A binder to this DUF2500 domain-containing protein from Bacillales faced a problem of mixed chemistry: the site's strands and loops set hydrophobic side chains, which favor burial, beside charged ones, which are costly to strip of water.

Target sequence: MRSWIANNASPLIKASSKAVTKRTEVWGGSGESSAHTSYYVTFEFEDGGRLELQVRDQDFGLIVEGDRGELLYQGTRFKSFDRVKQTEQLNF

Starting antibody Fv: VH: DVQLVESGGGLVQPGGSRKLSCAASGFSVSRGTMHWVRQAPEKGLEWVAYIRNLIPKIYYADTVKGRFTISRDNPKNTLFLQMTSLRSEDTAMYYCARSATTPGYAGKGKEVWGAGTTVTVSS VL: DIQLTQSPASLAVSLGQRVTISCRASESLTSDDYSYLQWYQQKPGQPPKLLIYAASNLASGVPARFSGSGSGTDFSLNIHPVEEDDIAMYFCQQDYSDSRTFGGGTKLEIK

Modelled complex:
């Protein structure tokens, strides 16, 4: 609730970034109860600042540490990471 | 305090060369997108060149391609604009700036400009 | 290069009034709901100062009486209420393409 309100009030930001670390958090699950997994990626910006964002499992699977790209987010809400392809890096 | 100070302007004849410097303090020129922007007397703004660090790219306006070179010296924390084959239409106040499109910690896209240095191309 | 056309070229208004400055781009500046359009203020004898980024986001330290709107090819800067400190040139600027460009500018004066 509070995160949703704060994120909706936050500006939509697109910024160059690098995925620097990934982590998962497993919670719940005991005996017959299902476990839940949350997926997180930490991004580093041009100024050296870092922001950890929760991502969907499909995004987590496609982002590799060291990937560079354009990160789109709003507050703590991840929207997309448009990864720079190898050929674009070589084009200067 | 964050500051950019341009230098190296002055009078130069057509076809000449000049190297502008932009000394940064309070932040590193390697941690942001750095720009040169110029303004001819009583005219609007024209983006000249920029250099990015994280997705490393250098871009030039078509009006200066092949004649101007942007570079930086990270140990000296200084941005440069090497200008060659100067023309009368290059006469302008030249500003250096750090882009606001880079999110940062508390600064969150804070843009910084220098006061400018004037280049006059005249015979 | 993407051309930006500002209107009006100049205007004079009374303190407290609302000002709207228009910027029209020769091609769309919007992708994935993100607009690559900035607004700058330049007071006489000073370098430009960023007011708005990404069409509608206020830059740090800019008063809430400034606002930006629009998408695609049509964008607006709004100032309400106008104060004496707002006497300046105003420029839109795009960074959709690598060949970044500015609009021609709008001069704001107070009657």

All structures and binding outcomes described here were predicted by a model, and none was measured. Residues are numbered sequentially along each chain. Each variant was built from and compared with the best design so far, called the parent sequence.

## Variant 1: Leucine to isoleucine

Heavy-chain L54I altered a CDR-H2 residue that lay against target Ser16, Ser17, Phe45 and Glu46 and made a backbone hydrogen bond to Arg68. The variant scored above the start and became the parent sequence. Ile54 kept those contacts and added packing against Arg68, while heavy-chain Thr101 reached target Glu46. Branching nearer the backbone may have fitted this surface better.

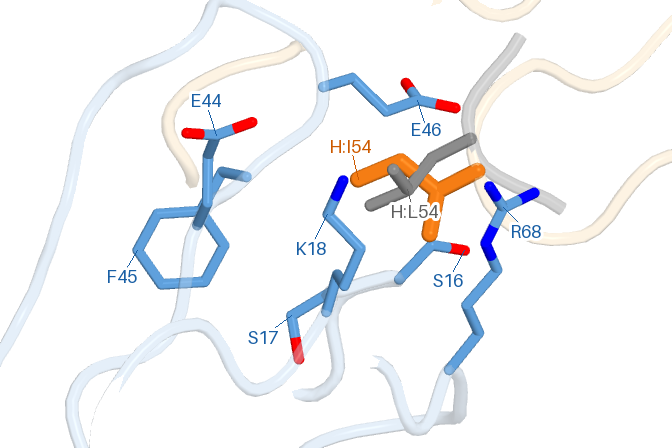
Heavy-chain L54I, with the old side chain gray, the new one orange, and target residues including Ser16, Phe45 and Arg68 blue. Throughout, dashed lines are the polar contacts of just the one model drawn; the description keeps to bonds found in a majority of the models.

## Variant 2: Three contact loops

Heavy-chain I54D put a charge at that position. Light-chain Y36G removed a ring that touched and hydrogen-bonded to target Lys14, and light-chain N57F replaced an amide bonded to the backbone of target Leu12. Predicted binding was far weaker, with no reliable placement of the antibody. Burying a carboxylate or losing either hydrogen bond could have contributed.

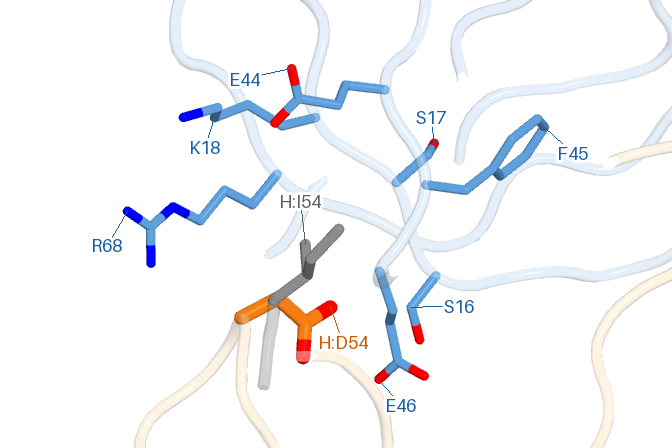
Heavy-chain I54D, overlaid on the earlier pose near target Phe45, Glu46 and Arg68.

## Variant 3: Polar replacements

Heavy-chain I54K changed the same packing residue, heavy-chain P103T replaced a proline resting on target Ile13 and Ala15, and light-chain Y53E replaced a framework tyrosine grazing target Pro11 and Ile13. This variant scored far below the parent sequence. No dependable complex emerged, perhaps because all three substitutions made contact surfaces more polar.

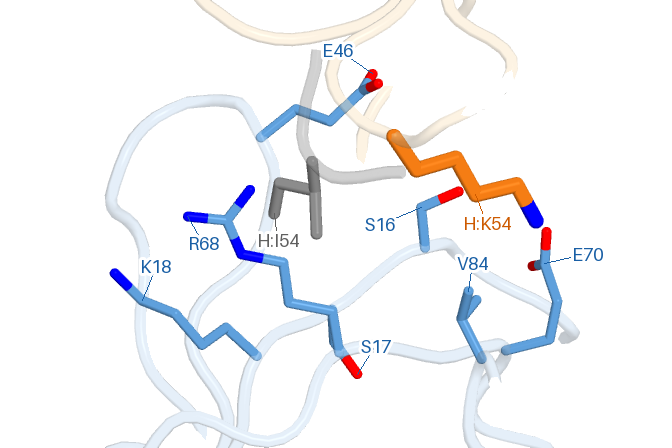
Heavy-chain I54K, overlaid on the earlier pose near target Ser16, Glu46 and Arg68.

## Variant 4: CDR-H3 and CDR-L1

Heavy-chain T101R and P103V accompanied light-chain Y36H. On the target, the threonine had touched Glu46 and Asp47, the proline Ile13 and Ala15, and the tyrosine Lys14. Expected affinity was about unchanged, and the parent sequence was kept. In a shifted pose, Arg101 only brushed target Lys14 and Ala15, and Val103 had no lasting contact. His36 preserved both interactions with Lys14, and heavy-chain Thr102 gained a hydrogen bond to target Glu46, possibly offsetting the losses.

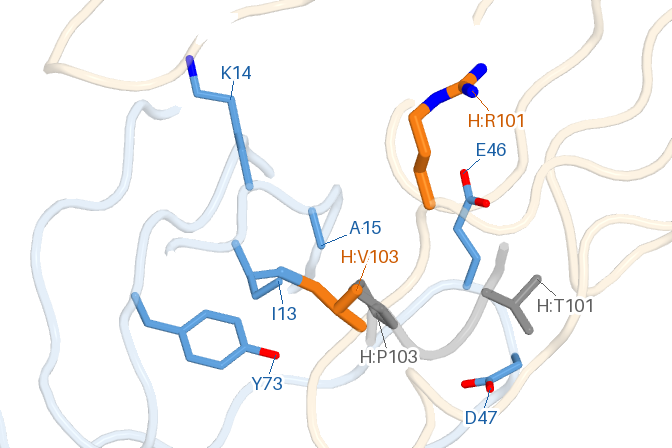
Heavy-chain P103V and T101R with target Ile13, Lys14, Ala15 and Glu46.

## Variant 5: The interface rim

Heavy-chain T102I changed a residue skimming target Asp47, while light-chain D33T and A54L changed two at the edge of target Leu12. By the model, the variant was far less likely to bind. It lacked a credible pose, and such faint original contacts did not explain the loss.

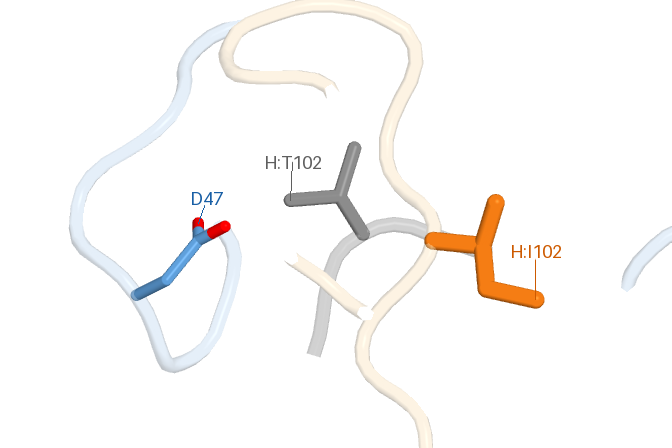
Heavy-chain T102I, overlaid on the earlier pose near target Asp47.

## Variant 6: Leucine and aspartate

Heavy-chain I54L restored leucine beside target Phe45 and Arg68, and heavy-chain S99D replaced a serine with no stable target contact. The pair was expected to reduce affinity greatly and gave no trustworthy pose. Because the starting design had accommodated leucine, suspicion fell on Asp99, which may have disturbed CDR-H3, although it was never tested alone.

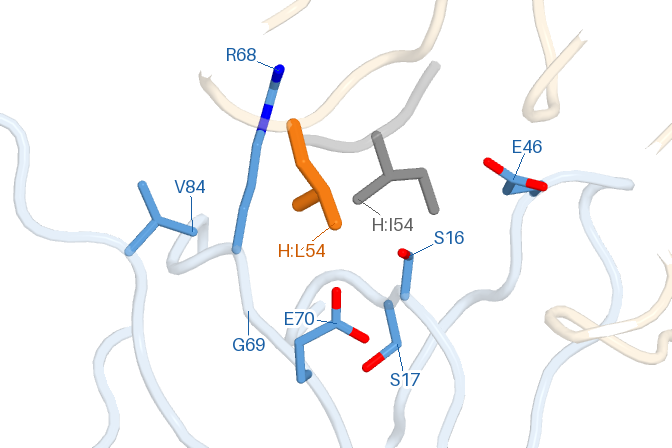
Heavy-chain I54L, overlaid on the earlier pose near target Ser16, Glu46 and Arg68.

## Variant 7: Two CDR-H2 positions

Heavy-chain R52Y replaced an arginine that hydrogen-bonded to target Ser16 and formed a salt bridge with Glu70, while heavy-chain I54N made the residue against target Phe45 polar. The variant was predicted to bind far more weakly and could not be placed with confidence. Tyrosine lacks the charge for that bridge and asparagine offers less nonpolar surface, so either may have mattered.

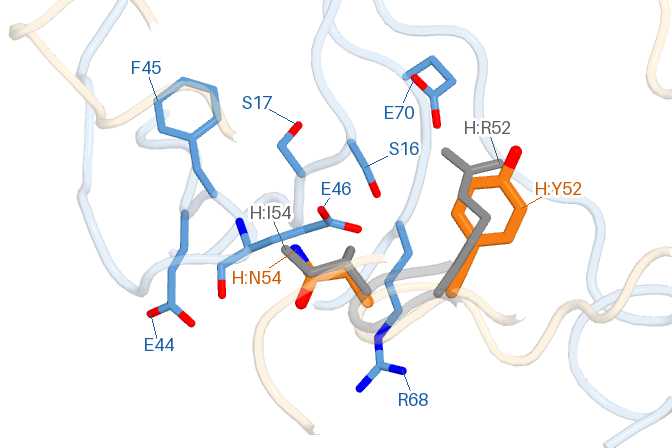
Heavy-chain I54N and R52Y with target Ser16, Phe45 and Glu70.

## Variant 8: Glycine and asparagine

Heavy-chain G104V enlarged a residue grazing target Ile13, and light-chain N57E replaced the hydrogen-bond partner of the target's Leu12 backbone. The result scored far below the parent sequence, with no settled pose. Valine may have restricted the loop, and glutamate cannot ordinarily donate a hydrogen bond as asparagine can.

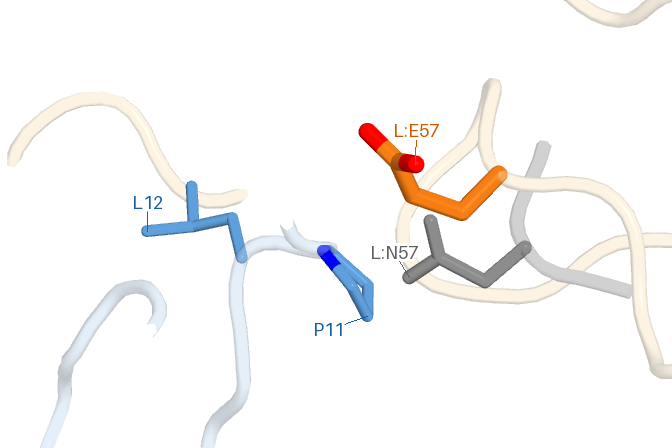
Light-chain N57E with target Pro11 and Leu12.

## Variant 9: Tyrosine to tryptophan

Light-chain Y34W, made alone, enlarged a CDR-L1 ring nestled against target Leu12, Ile13, Lys14 and Leu72. Modelled affinity fell sharply, and no reliable complex was found. The bulkier indole probably did not fit the space that tyrosine occupied.

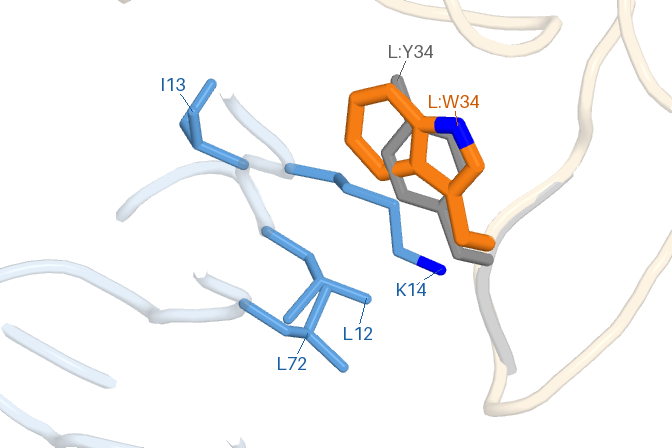
Light-chain Y34W with target Leu12, Ile13, Lys14 and Leu72.

## Variant 10: Both third loops

Heavy-chain T102I returned, now with heavy-chain A106Q and light-chain Y96K. The threonine had skimmed target Asp47, and the other two residues had no consistent contact. Predicted to bind more tightly, this variant became the parent sequence. Ile102 settled against target Ile13 and Phe45, while Gln106 and Lys96 found no steady partner. Hydrophobic burial was a plausible cause, but variant 5 had also carried T102I, so the accompanying substitutions mattered.

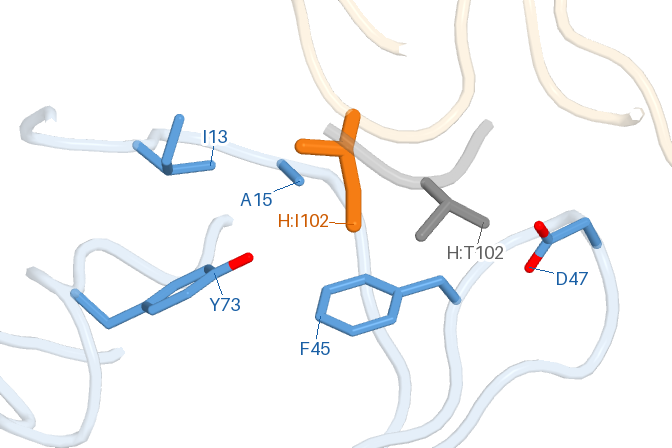
Heavy-chain T102I with target Ile13, Phe45 and Asp47.

## Variant 11: The far end of CDR-H3

Heavy-chain G109L and E111M replaced a glycine barely reaching target Asp47 and a glutamate without lasting contact. The pair was expected to enhance affinity and was carried forward. Neither new side chain held the target, but heavy-chain Arg31 gained packing on target Asp47, and heavy-chain Gly32 and Asn53 hydrogen-bonded to the target's Glu46 backbone. Heavy-chain Ile54 lost its packing on target Arg68, as did heavy-chain Thr101 on Glu46 and Asp47. The benefit was presumably indirect, through loop shape or reduced negative charge.

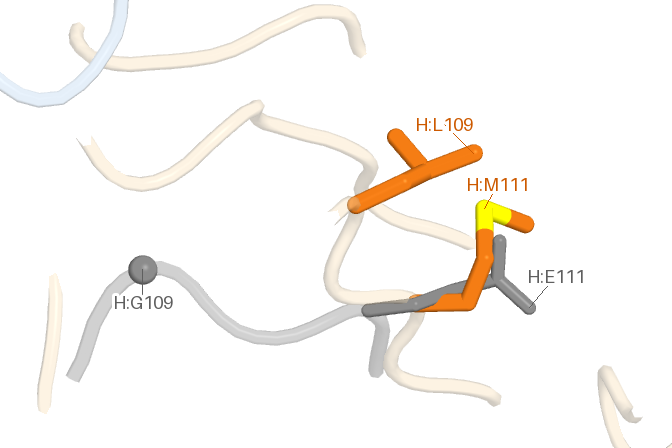
Heavy-chain G109L and E111M, with the old binder overlaid on the new pose and no target residue close enough to draw.

## Variant 12: CDR-H2 and CDR-H3

Heavy-chain I54R, P56V and A100N came together. On the target, the isoleucine had covered Ser16, Ser17, Phe45 and Glu46, the proline had met Phe92, and the alanine had grazed Glu46 and Asp47. The model judged binding far less likely and offered no firm pose. Arginine may have been too long and polar for position 54, though its effect was not isolated.

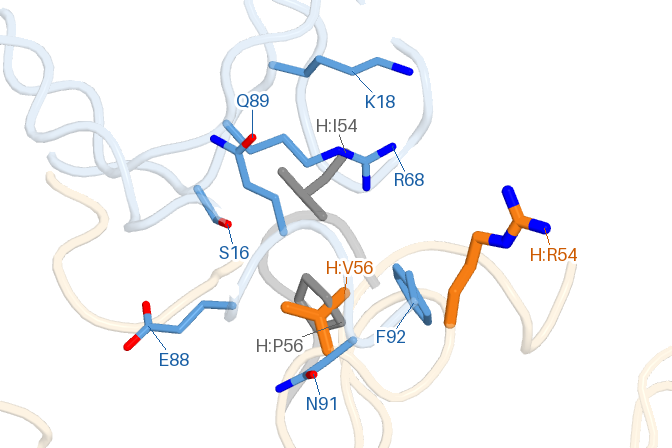
Heavy-chain I54R and P56V, overlaid on the earlier pose near target Ser16, Arg68 and Phe92.

## Variant 13: Methionine, serine and phenylalanine

Heavy-chain I55M changed a residue lying on target Ser16, Gly69, Glu70 and Val84. Heavy-chain A100S and G107F changed marginal contacts, the former with target Glu46 and Asp47, the latter with Ile13 and Tyr73. The variant scored far below the parent sequence. Met55 added target Arg68 and Phe107 leaned on Ile13, but heavy-chain Arg52 lost its hydrogen bond to Ser16, and heavy-chain Thr101 and Pro103 left target Phe45 and Arg50, respectively. The new packing apparently displaced more useful interactions.

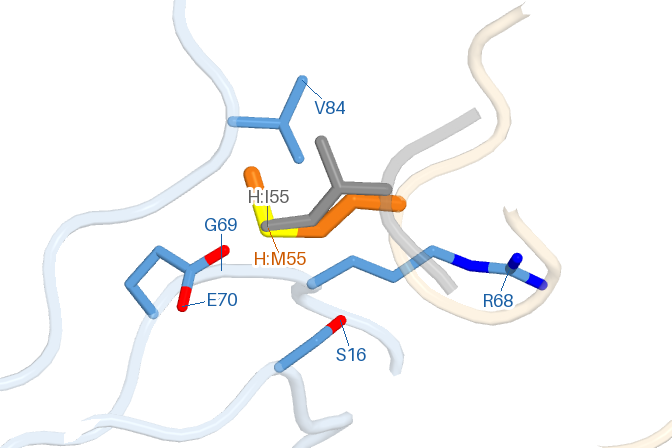
Heavy-chain I55M with target Ser16, Arg68, Glu70 and Val84.

## Variant 14: Lysine to arginine

Heavy-chain K110R exchanged a CDR-H3 residue that had no regular target partner. Predicted affinity stayed about level, and the substitution was not retained. Arginine kept the charge and likewise made no steady contact, which probably explained the indifference.

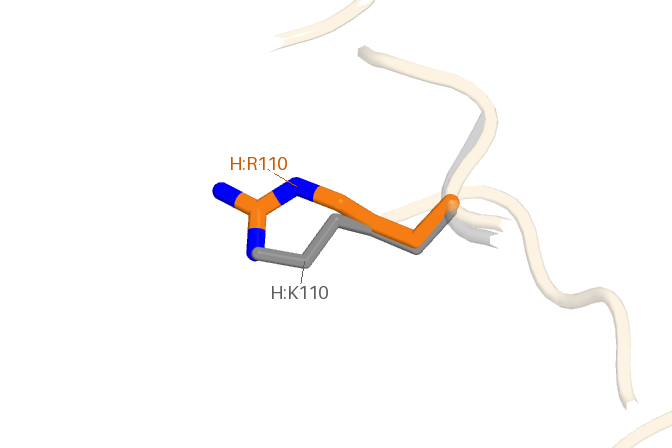
Heavy-chain K110R, with no target residue close enough to draw.

## Variant 15: Arginine with asparagine

Heavy-chain K110R was next paired with light-chain S35N, at a CDR-L1 serine also lacking stable contact. The variant scored about the same as the parent sequence, which stood. Neither new residue engaged the target.

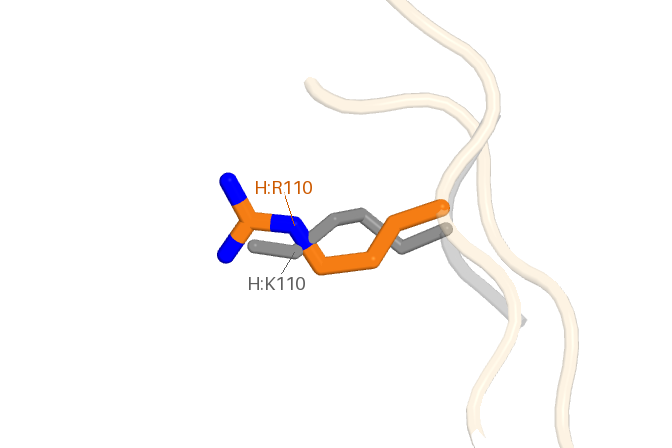
Heavy-chain K110R in the paired variant, with no target residue within drawing range.

## Variant 16: Serine to asparagine

Light-chain S35N then changed that unengaged serine alone. By the model, binding was about as likely as before, and the parent sequence remained. Asn35 found no partner, suggesting that the preceding pair had combined two neutral substitutions.

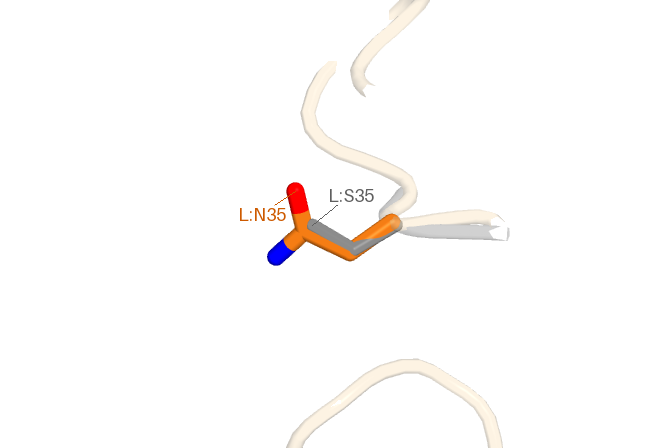
Light-chain S35N, with no target residue near enough to show.

## Variant 17: Asparagine to valine

Heavy-chain N53V replaced a CDR-H2 amide that rested against target Glu46 and hydrogen-bonded to its backbone. This single substitution was expected to reduce affinity greatly and left the pose uncertain. Valine's side chain cannot make that bond, the likeliest reason, though its branching may also have strained the loop.

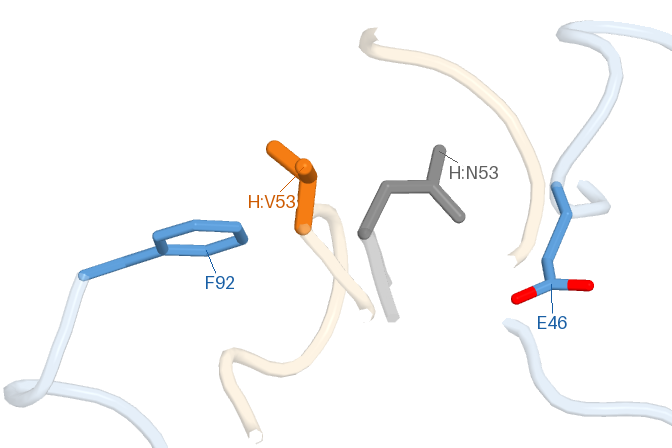
Heavy-chain N53V, overlaid on the earlier pose near target Glu46 and Phe92.

## Variant 18: An arginine and two prolines

Heavy-chain R31N, P56E and P103V replaced an arginine touching target Asp47, a proline touching Phe92, and another lying on Phe45, Gly49 and Arg50. Far weaker binding was predicted. Glu56 formed a salt bridge with target Arg68, and Val103 kept Phe45 and Gly49 while adding a backbone hydrogen bond to Asp47. However, Asn31 only grazed target Glu46, and heavy-chain Tyr105 left target Leu53. The new polar bonds seemingly did not repay the lost packing.

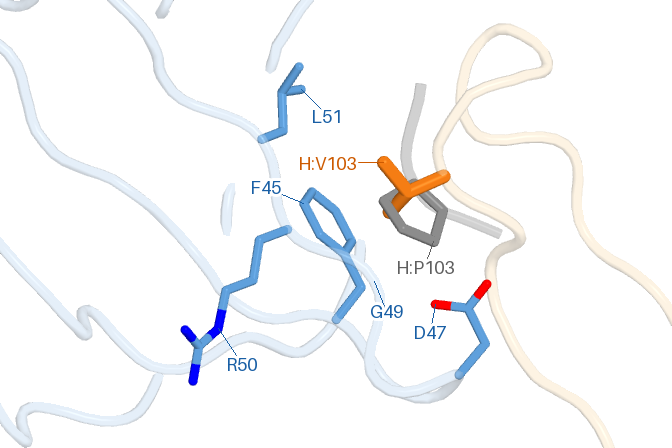
Heavy-chain P103V with target Phe45, Asp47, Gly49 and Arg50.

## The resulting design

Variant 11 was the best overall and scored far above the start. It carried heavy-chain L54I, T102I, A106Q, G109L and E111M, with light-chain Y96K.

Final sequence: VH: DVQLVESGGGLVQPGGSRKLSCAASGFSVSRGTMHWVRQAPEKGLEWVAYIRNIIPKIYYADTVKGRFTISRDNPKNTLFLQMTSLRSEDTAMYYCARSATIPGYQGKLKMVWGAGTTVTVSS VL: DIQLTQSPASLAVSLGQRVTISCRASESLTSDDYSYLQWYQQKPGQPPKLLIYAASNLASGVPARFSGSGSGTDFSLNIHPVEEDDIAMYFCQQDKSDSRTFGGGTKLEIK

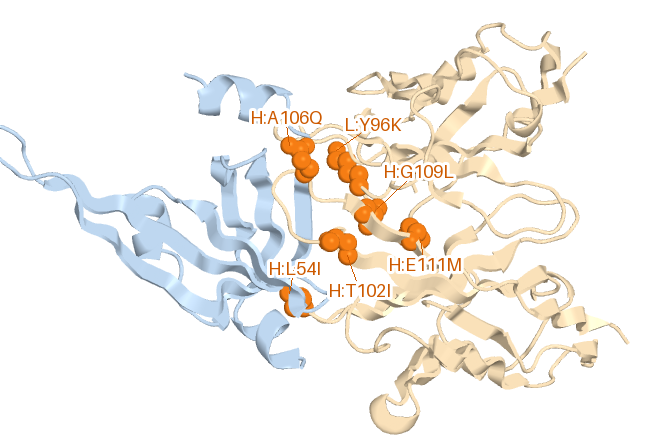
The final complex, with the target pale blue, the binder pale orange and side chains differing from the start as orange spheres.

The predictions favored a CDR-H2 that matched the site's mixed chemistry. Heavy-chain Arg52 supplied a positive charge for target Glu70, Asn53 an amide for the Glu46 backbone, and Ile54 and Ile55 branched hydrophobic surfaces for target Phe45 and Val84. Heavy-chain Gly32 and Thr33 added hydrogen bonds to Glu46.

In the final CDR-H3, Thr101 and Pro103 covered target Phe45, Tyr105 lay on target Leu51 and Leu53, and Gln106 now hydrogen-bonded to target Ser10. The preferred light chain offered Tyr34 to target Leu12 and Leu72, a hydrogen-bonding ring at position 36 to Lys14, and Asn57 to the Leu12 backbone.

The clearest substitutions to avoid, by the model, were light-chain Y34W and heavy-chain N53V. Polar or charged residues at heavy-chain position 54 also fared badly, though always alongside other changes. Overall, the predictions favored preserving the close fit and hydrogen bonds of CDR-H2 and CDR-L1, with room for selected hydrophobic substitutions in CDR-H3.